Biochemist: The target is a helix-turn-helix protein from Chromobacteriaceae.

Its sequence is: MEQQARKAPSPTGQVGEVLNLLRQHAKSGKPLYSLTLTGNYSIPEAASRIHELRGMGFNIISVIHSAVYFRGKERRRVAQYVLGTPEWPRPGYGKVEEAA

The starting binder is: NPSSEESEMVAWARRNFRLLFQAVRESGQVEAIREYLDSARENVSEEEFQRIYEVYKEVLEEFLQ

A model of the two together, with the target as the first chain:
Amino acid sequence: MEQQARKAPSPTGQVGEVLNLLRQHAKSGKPLYSLTLTGNYSIPEAASRIHELRGMGFNIISVIHSAVYFRGKERRRVAQYVLGTPEWPRPGYGKVEEAA
Amino acid sequence: NPSSEESEMVAWARRNFRLLFQAVRESGQVEAIREYLDSARENVSEEEFQRIYEVYKEVLEEFLQ
Repeated sequence: MEQQARKAPSPTGQVGEVLNLLRQHAKSGKPLYSLTLTGNYSIPEAASRIHELRGMGFNIISVIHSAVYFRGKERRRVAQYVLGTPEWPRPGYGKVEEAA
Repeated sequence: NPSSEESEMVAWARRNFRLLFQAVRESGQVEAIREYLDSARENVSEEEFQRIYEVYKEVLEEFLQ
């Protein structure tokens, strides 16, 4: 059995849309909140999409805010998602060392 | 495009550090910055990491005052 280099997956659907938004927000410097995904982009289960991306090896850092203002209202316990460097793979992903 | 990753990666890291430091200031979750730095250290060249670390120090000083 040998360790093989892997390339990043290219997900489609809402999972792919979230990945594209993470990339756009990393470039623009604007925070991407869970509320941004549900409220602005109609992606109702943002945390599930992030979980799926992490399962594919994407390097996503989560910060939970106790409160943020969103559309003029204070919202509590809001996740913010940040794409790390590199965006893929996350630390330790795909490291299937030979365990004989 | 990843063809100029060294300079784009550093610019991307600067924007992400600003986002993370704001988030940490409001949330207290300092581990997010450490996770970012650890991820970069493990996955980029030593040259690229030194540049990223320089940016980290610059943004940190900005946020301490």

Structural biologist: All the structures and outcomes here come from computation, and none from experiment.

Biochemist: The first trial puts Leu19→Phe and Leu20→Tyr in the binder's first helix and Tyr36→Gly in its second. How do you rate them?

Structural biologist: The starting design, our initial reference, has no reliable docking position, so the old residues have no assignable contacts. The mutations are most likely harmful. The variant doesn't dock convincingly either, leaving the cause unclear.

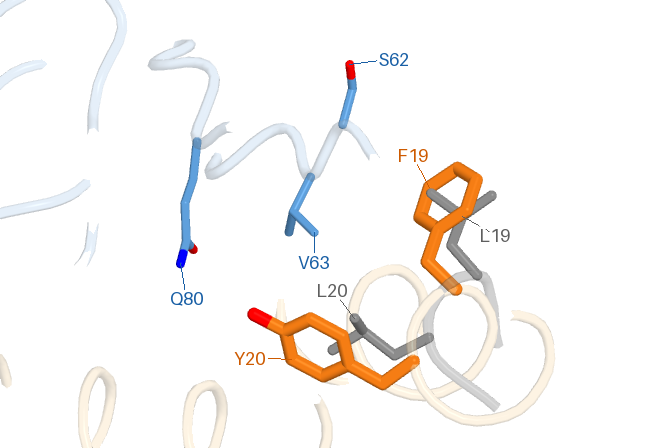
Leu19→Phe and Leu20→Tyr near target Ser62, Val63 and Gln80, with the old binder overlaid on the new pose, old side chains gray, new ones orange and target residues blue. Each close-up shows one of several predicted models, with close polar atoms joined by dashes; the text follows the consensus of the predictions, so the two can differ.

Biochemist: Is binding preserved with Leu19→Phe and Ala23→Tyr, both in the first helix?

Structural biologist: No, it's predicted to fall. These larger aromatic side chains leave the placement uncertain, so no contact explains it.

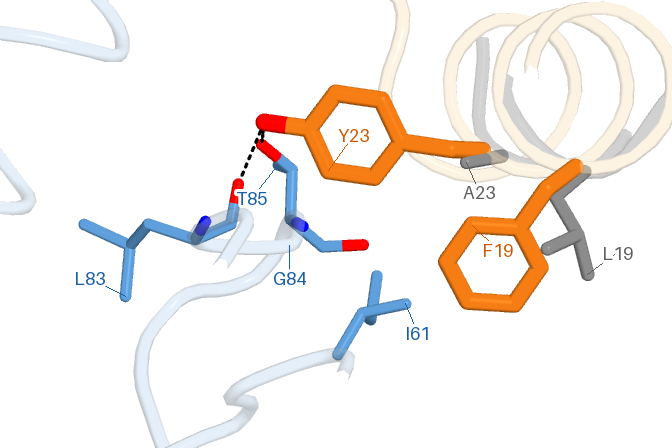
Leu19→Phe and Ala23→Tyr near target Ile61, Leu83, Gly84 and Thr85, with the old binder overlaid.

Biochemist: Do Ala23→Ser, Gln29→Met in the loop and Glu35→Asp in the second helix improve on the reference?

Structural biologist: No, modelled binding declines. There is still no trustworthy complex to interpret.

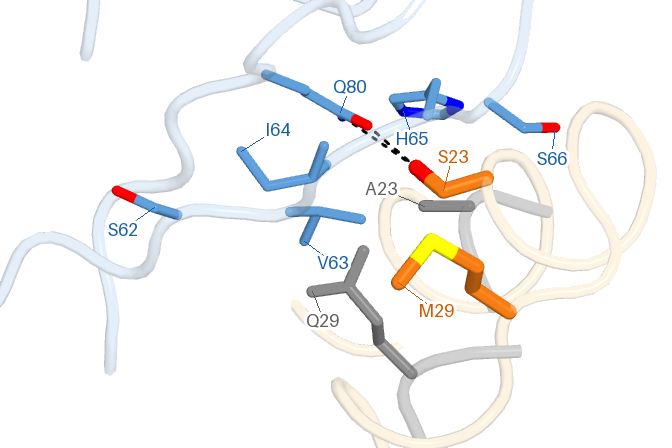
Gln29→Met and Ala23→Ser near target residues Ser62 through Ser66 and Gln80.

Biochemist: Rate Ala23→Ser with Glu26→Ser, also in the first helix.

Structural biologist: Probably harmful, and the docking stays unresolved. Serine favors helices less than either original residue, but that is only a possible cause.

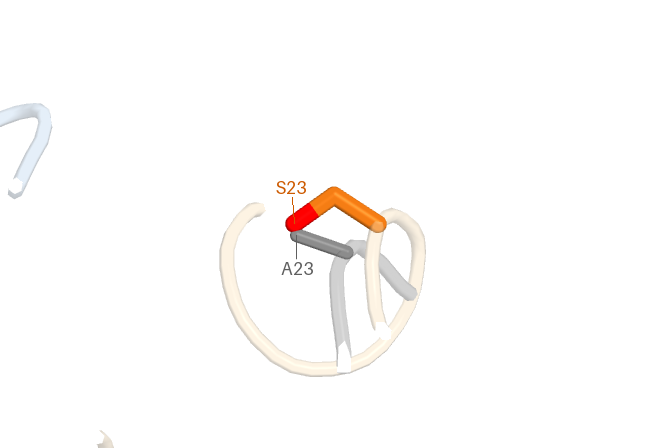
Ala23→Ser, with the old binder overlaid and no target residue close enough to draw.

Biochemist: Does binding survive Trp12→Glu in the first helix, with Ala40→Val and Asn43→Ser in the second?

Structural biologist: It's predicted to improve, and this becomes the reference. A defined interface appears: binder Val40 rests on target Thr85, and binder Ser43 on target Pro86. Binder Glu12 hydrogen-bonds to the backbone of target Glu87, despite their like charges. Valine's extra nonpolar surface may help seat the helix against this loop, though the credit can't be divided.

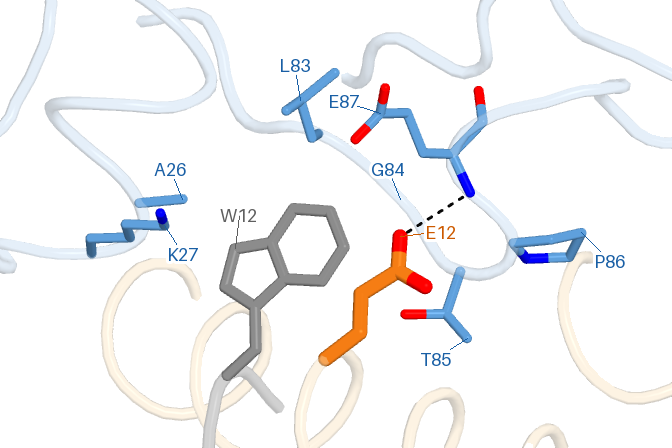
Trp12→Glu near target Ala26, Lys27 and Leu83 through Glu87.

Biochemist: Does Ser39→Asn, in the second helix, bind better than the reference?

Structural biologist: Ser39 lies against target Pro91. With the mutation, computed binding improves greatly, so we carry it forward. Asn39 keeps the proline contact and adds a hydrogen bond to target Asn59, probably because its longer amide reaches where serine cannot. Binder Glu12 loses its hydrogen bond, which therefore looks dispensable.

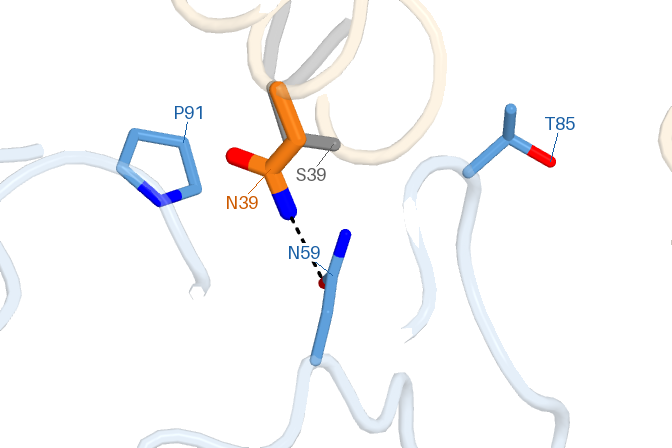
Ser39→Asn with target Asn59, Thr85 and Pro91.

Biochemist: How would you rate Met9→Glu with Ser27→Val?

Structural biologist: In the first helix, Met9 touches target Thr85 and Ser27 touches target His65. The pair is most likely very harmful, and the model can no longer place the binder reliably. Charging a packing position or crowding the histidine could each be responsible.

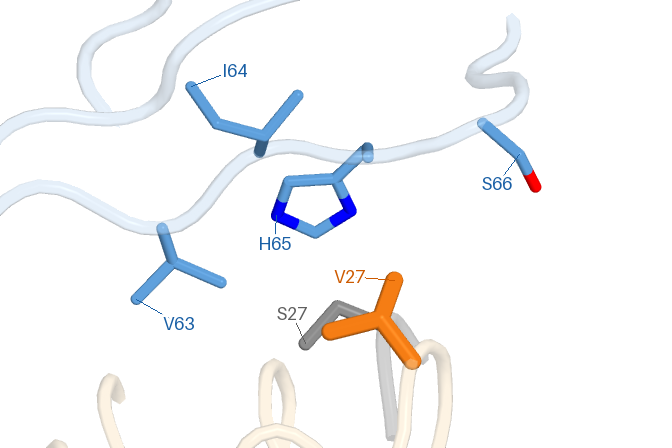
Ser27→Val near target Val63, Ile64, His65 and Ser66.

Biochemist: Is binding preserved with Glu26→Phe, Gln29→Arg and Glu42→Asp?

Structural biologist: Glu26 only grazes target Tyr33 and His65. Gln29 nestles against target Ile64 and hydrogen-bonds to its backbone, while Glu42, in the second helix, meets target Pro91. Predicted binding drops sharply, and the docking becomes uncertain. Arginine may not reproduce glutamine's backbone bond, but the other mutations could contribute.

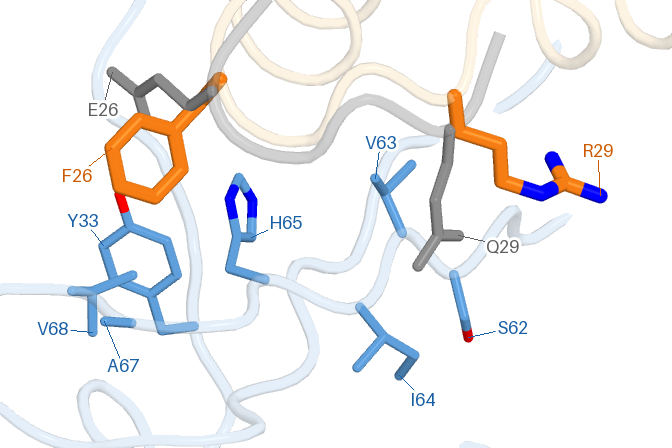
Glu26→Phe and Gln29→Arg near target Tyr33 and Ser62 through Val68.

Biochemist: Are Arg15→Asp, Ala23→Val and Glu26→Trp an improvement on the reference?

Structural biologist: Arg15, in the first helix, leans on target Ala26 and Lys27. Ala23 sits against target Val63, and Glu26 is at the fringe. No, expected binding declines steeply, with no dependable placement. Added bulk at binder positions 23 and 26 may obstruct the helix, though shortening residue 15 could also matter.

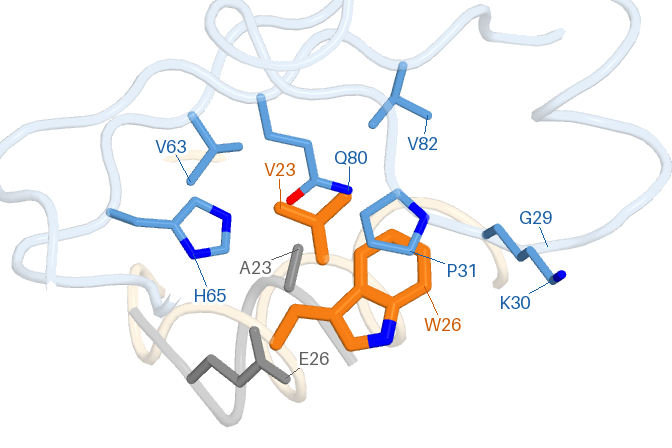
Ala23→Val and Glu26→Trp near target Pro31, Val63, His65, Gln80 and Val82.

Biochemist: Rate Arg15→Met together with Glu48→Gln.

Structural biologist: Arg15 has those same partners, while Glu48, in the third helix, has no lasting target contact. The pair is most likely beneficial and becomes the reference. Met15 still touches target Ala26 and Lys27, and Gln48 stays off the interface. Methionine plausibly keeps the packing without putting a positive charge beside the lysine, but its effect isn't isolated.

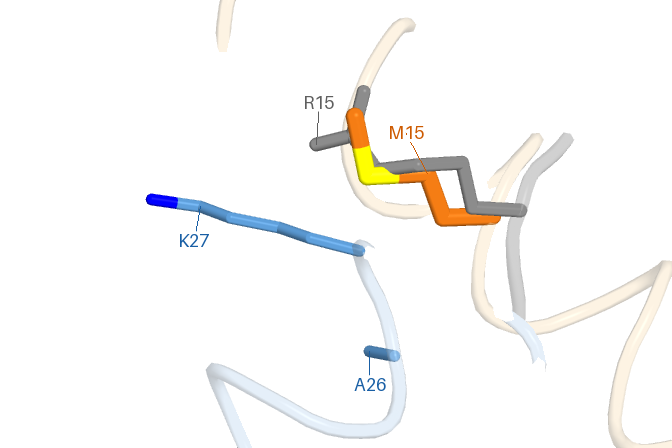
Arg15→Met with target Ala26 and Lys27.

Biochemist: Does binding hold up with Leu19→Ala and Glu35→Gln?

Structural biologist: Leu19 contacts target Gly29 and Val82, and Glu35 lies on target Ile61. No, it's predicted to be much reduced. Ala19 reaches only the glycine, and Gln35 merely brushes target Ser62 and Val63. Binder Asn16 and Gln29 lose their hydrogen bonds to target Thr85 and Ile64, and binder Ala23 leaves target Val63. New contacts form, from binder Asn16 to target Val82 and from binder Gln22 and Ala23 to target Pro31. Perhaps removing leucine's bulk lets the helix slip.

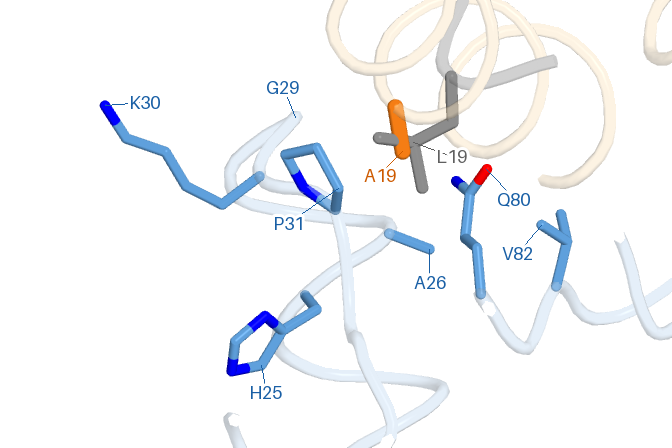
Leu19→Ala near target His25, Ala26, Gly29, Pro31 and Val82.

Biochemist: Does Glu42→Arg improve on the reference?

Structural biologist: Glu42 rests against target Pro91. No, modelled binding declines. Arg42 keeps that contact, while binder Asn16 loses its hydrogen bond to target Thr85. The charge reversal may be unfavorable, but the local contacts don't show why.

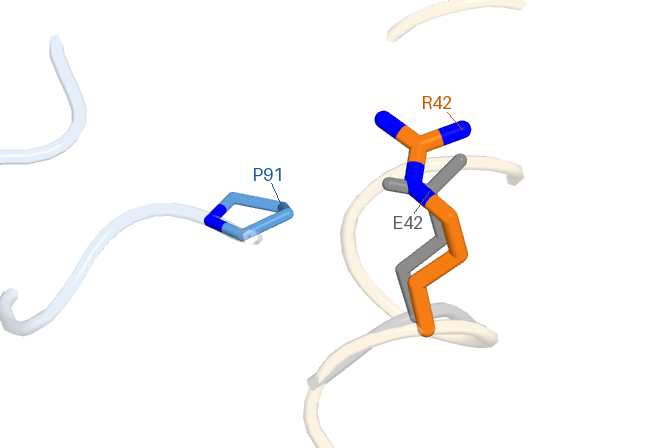
Glu42→Arg beside target Pro91.

Biochemist: What's your rating for Met15→Arg with Leu60→Ala?

Structural biologist: Met15 touches target Ala26 and Lys27, whereas Leu60, in the third helix, has no persistent target partner. Very harmful, most likely. Arg15 keeps the same neighbors and Ala60 gains none, so contacts don't explain it. The positive charge returns beside the lysine, and losing leucine might loosen the binder's own fold.

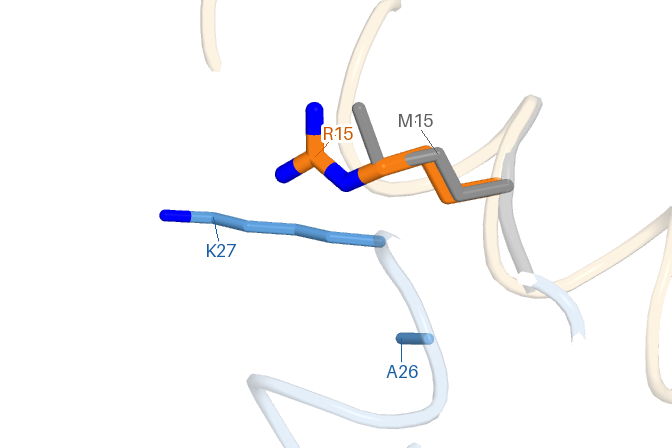
Met15→Arg with target Ala26 and Lys27.

Biochemist: Is binding preserved when Met15→Arg comes with Ser27→Thr?

Structural biologist: Met15 is as before, and Ser27 sits against target His65. No, predicted binding falls a long way. Arg15 retains its partners, Thr27 touches target Val63 as well as His65, and binder Asn16 loses its bond to target Thr85. Threonine's extra methyl may crowd the site, though arginine may share the blame.

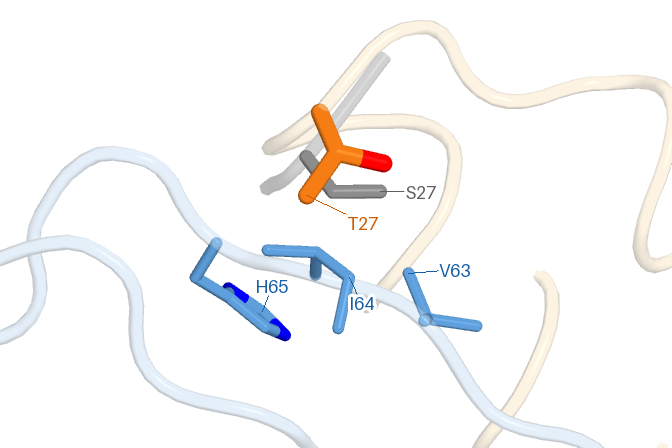
Ser27→Thr near target Val63, Ile64 and His65.

Biochemist: Is Val10→Leu, in the first helix, better than the reference?

Structural biologist: Val10 has no regular contact with the target. Computed binding is on a par, so we keep the reference. Leu10 stays off the interface too. The hydrogen bond from binder Asn16 to target Thr85 disappears here as well, suggesting that its loss alone doesn't explain the earlier declines.

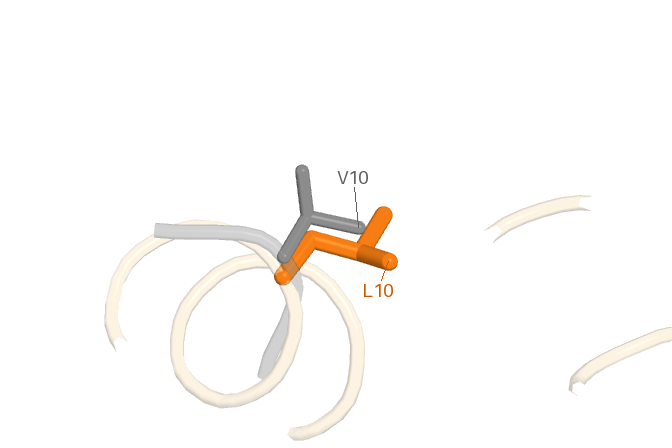
Val10→Leu, with no target residue close enough to draw.

Biochemist: Rate Ser27→Leu on its own.

Structural biologist: Ser27 abuts target His65. The mutation is most likely very harmful, and the binder loses its well-defined position. The site probably has little spare room, which also fits the valine and threonine variants, although those carried other mutations.

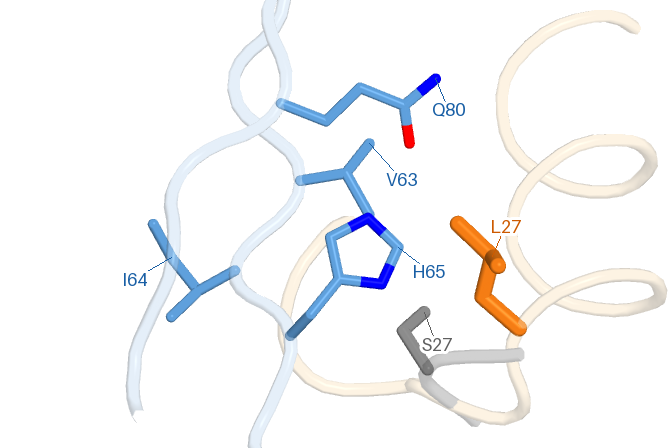
Ser27→Leu near target Val63, Ile64, His65 and Gln80.

Biochemist: Which design is best overall?

Structural biologist: The one carrying Trp12→Glu, Arg15→Met, Ser39→Asn, Ala40→Val, Asn43→Ser and Glu48→Gln. It has a confidently modelled interface and is predicted to bind far better than the start.

Its sequence is: NPSSEESEMVAEARMNFRLLFQAVRESGQVEAIREYLDNVRESVSEEQFQRIYEVYKEVLEEFLQ

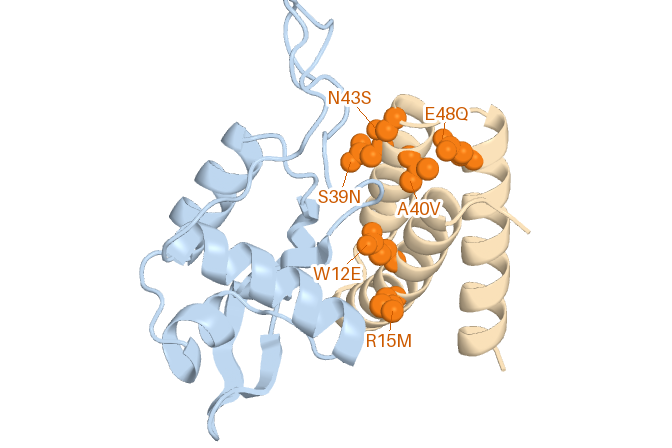
The final complex, with the target pale blue, the binder pale orange and side chains that differ from the start as orange spheres.

Biochemist: So what does this target want from a binder?

Structural biologist: The predictions favor two helices and their connecting loop fitted closely to the target. The clearest single-position preferences are the binder's Asn39, whose amide reaches target Asn59, and its small Ser27 against target His65.

Elsewhere the evidence comes mostly from combined mutations or the modelled contacts. The binder's first helix offers nonpolar side chains: Met15 to target Ala26 and Lys27, Leu19 to target Val82, and a compact Ala23 to target Val63. Binder Met9, Ala13, Tyr36 and Val40 gather around target Thr85, with the tyrosine hydrogen-bonding to it. The binder's Asn16 and Gln29 amides bond to the target backbone at Leu83 and Ile64. Binder Glu35, Glu42 and Ser43 lie against target Ile61, Pro91 and Pro86, respectively.

The predictions argue against enlarging binder residue 27 or putting arginine at 42. More tentatively, they discourage a charge at 15, shrinking Leu19, replacing Gln29, and adding bulk at 23 or 26.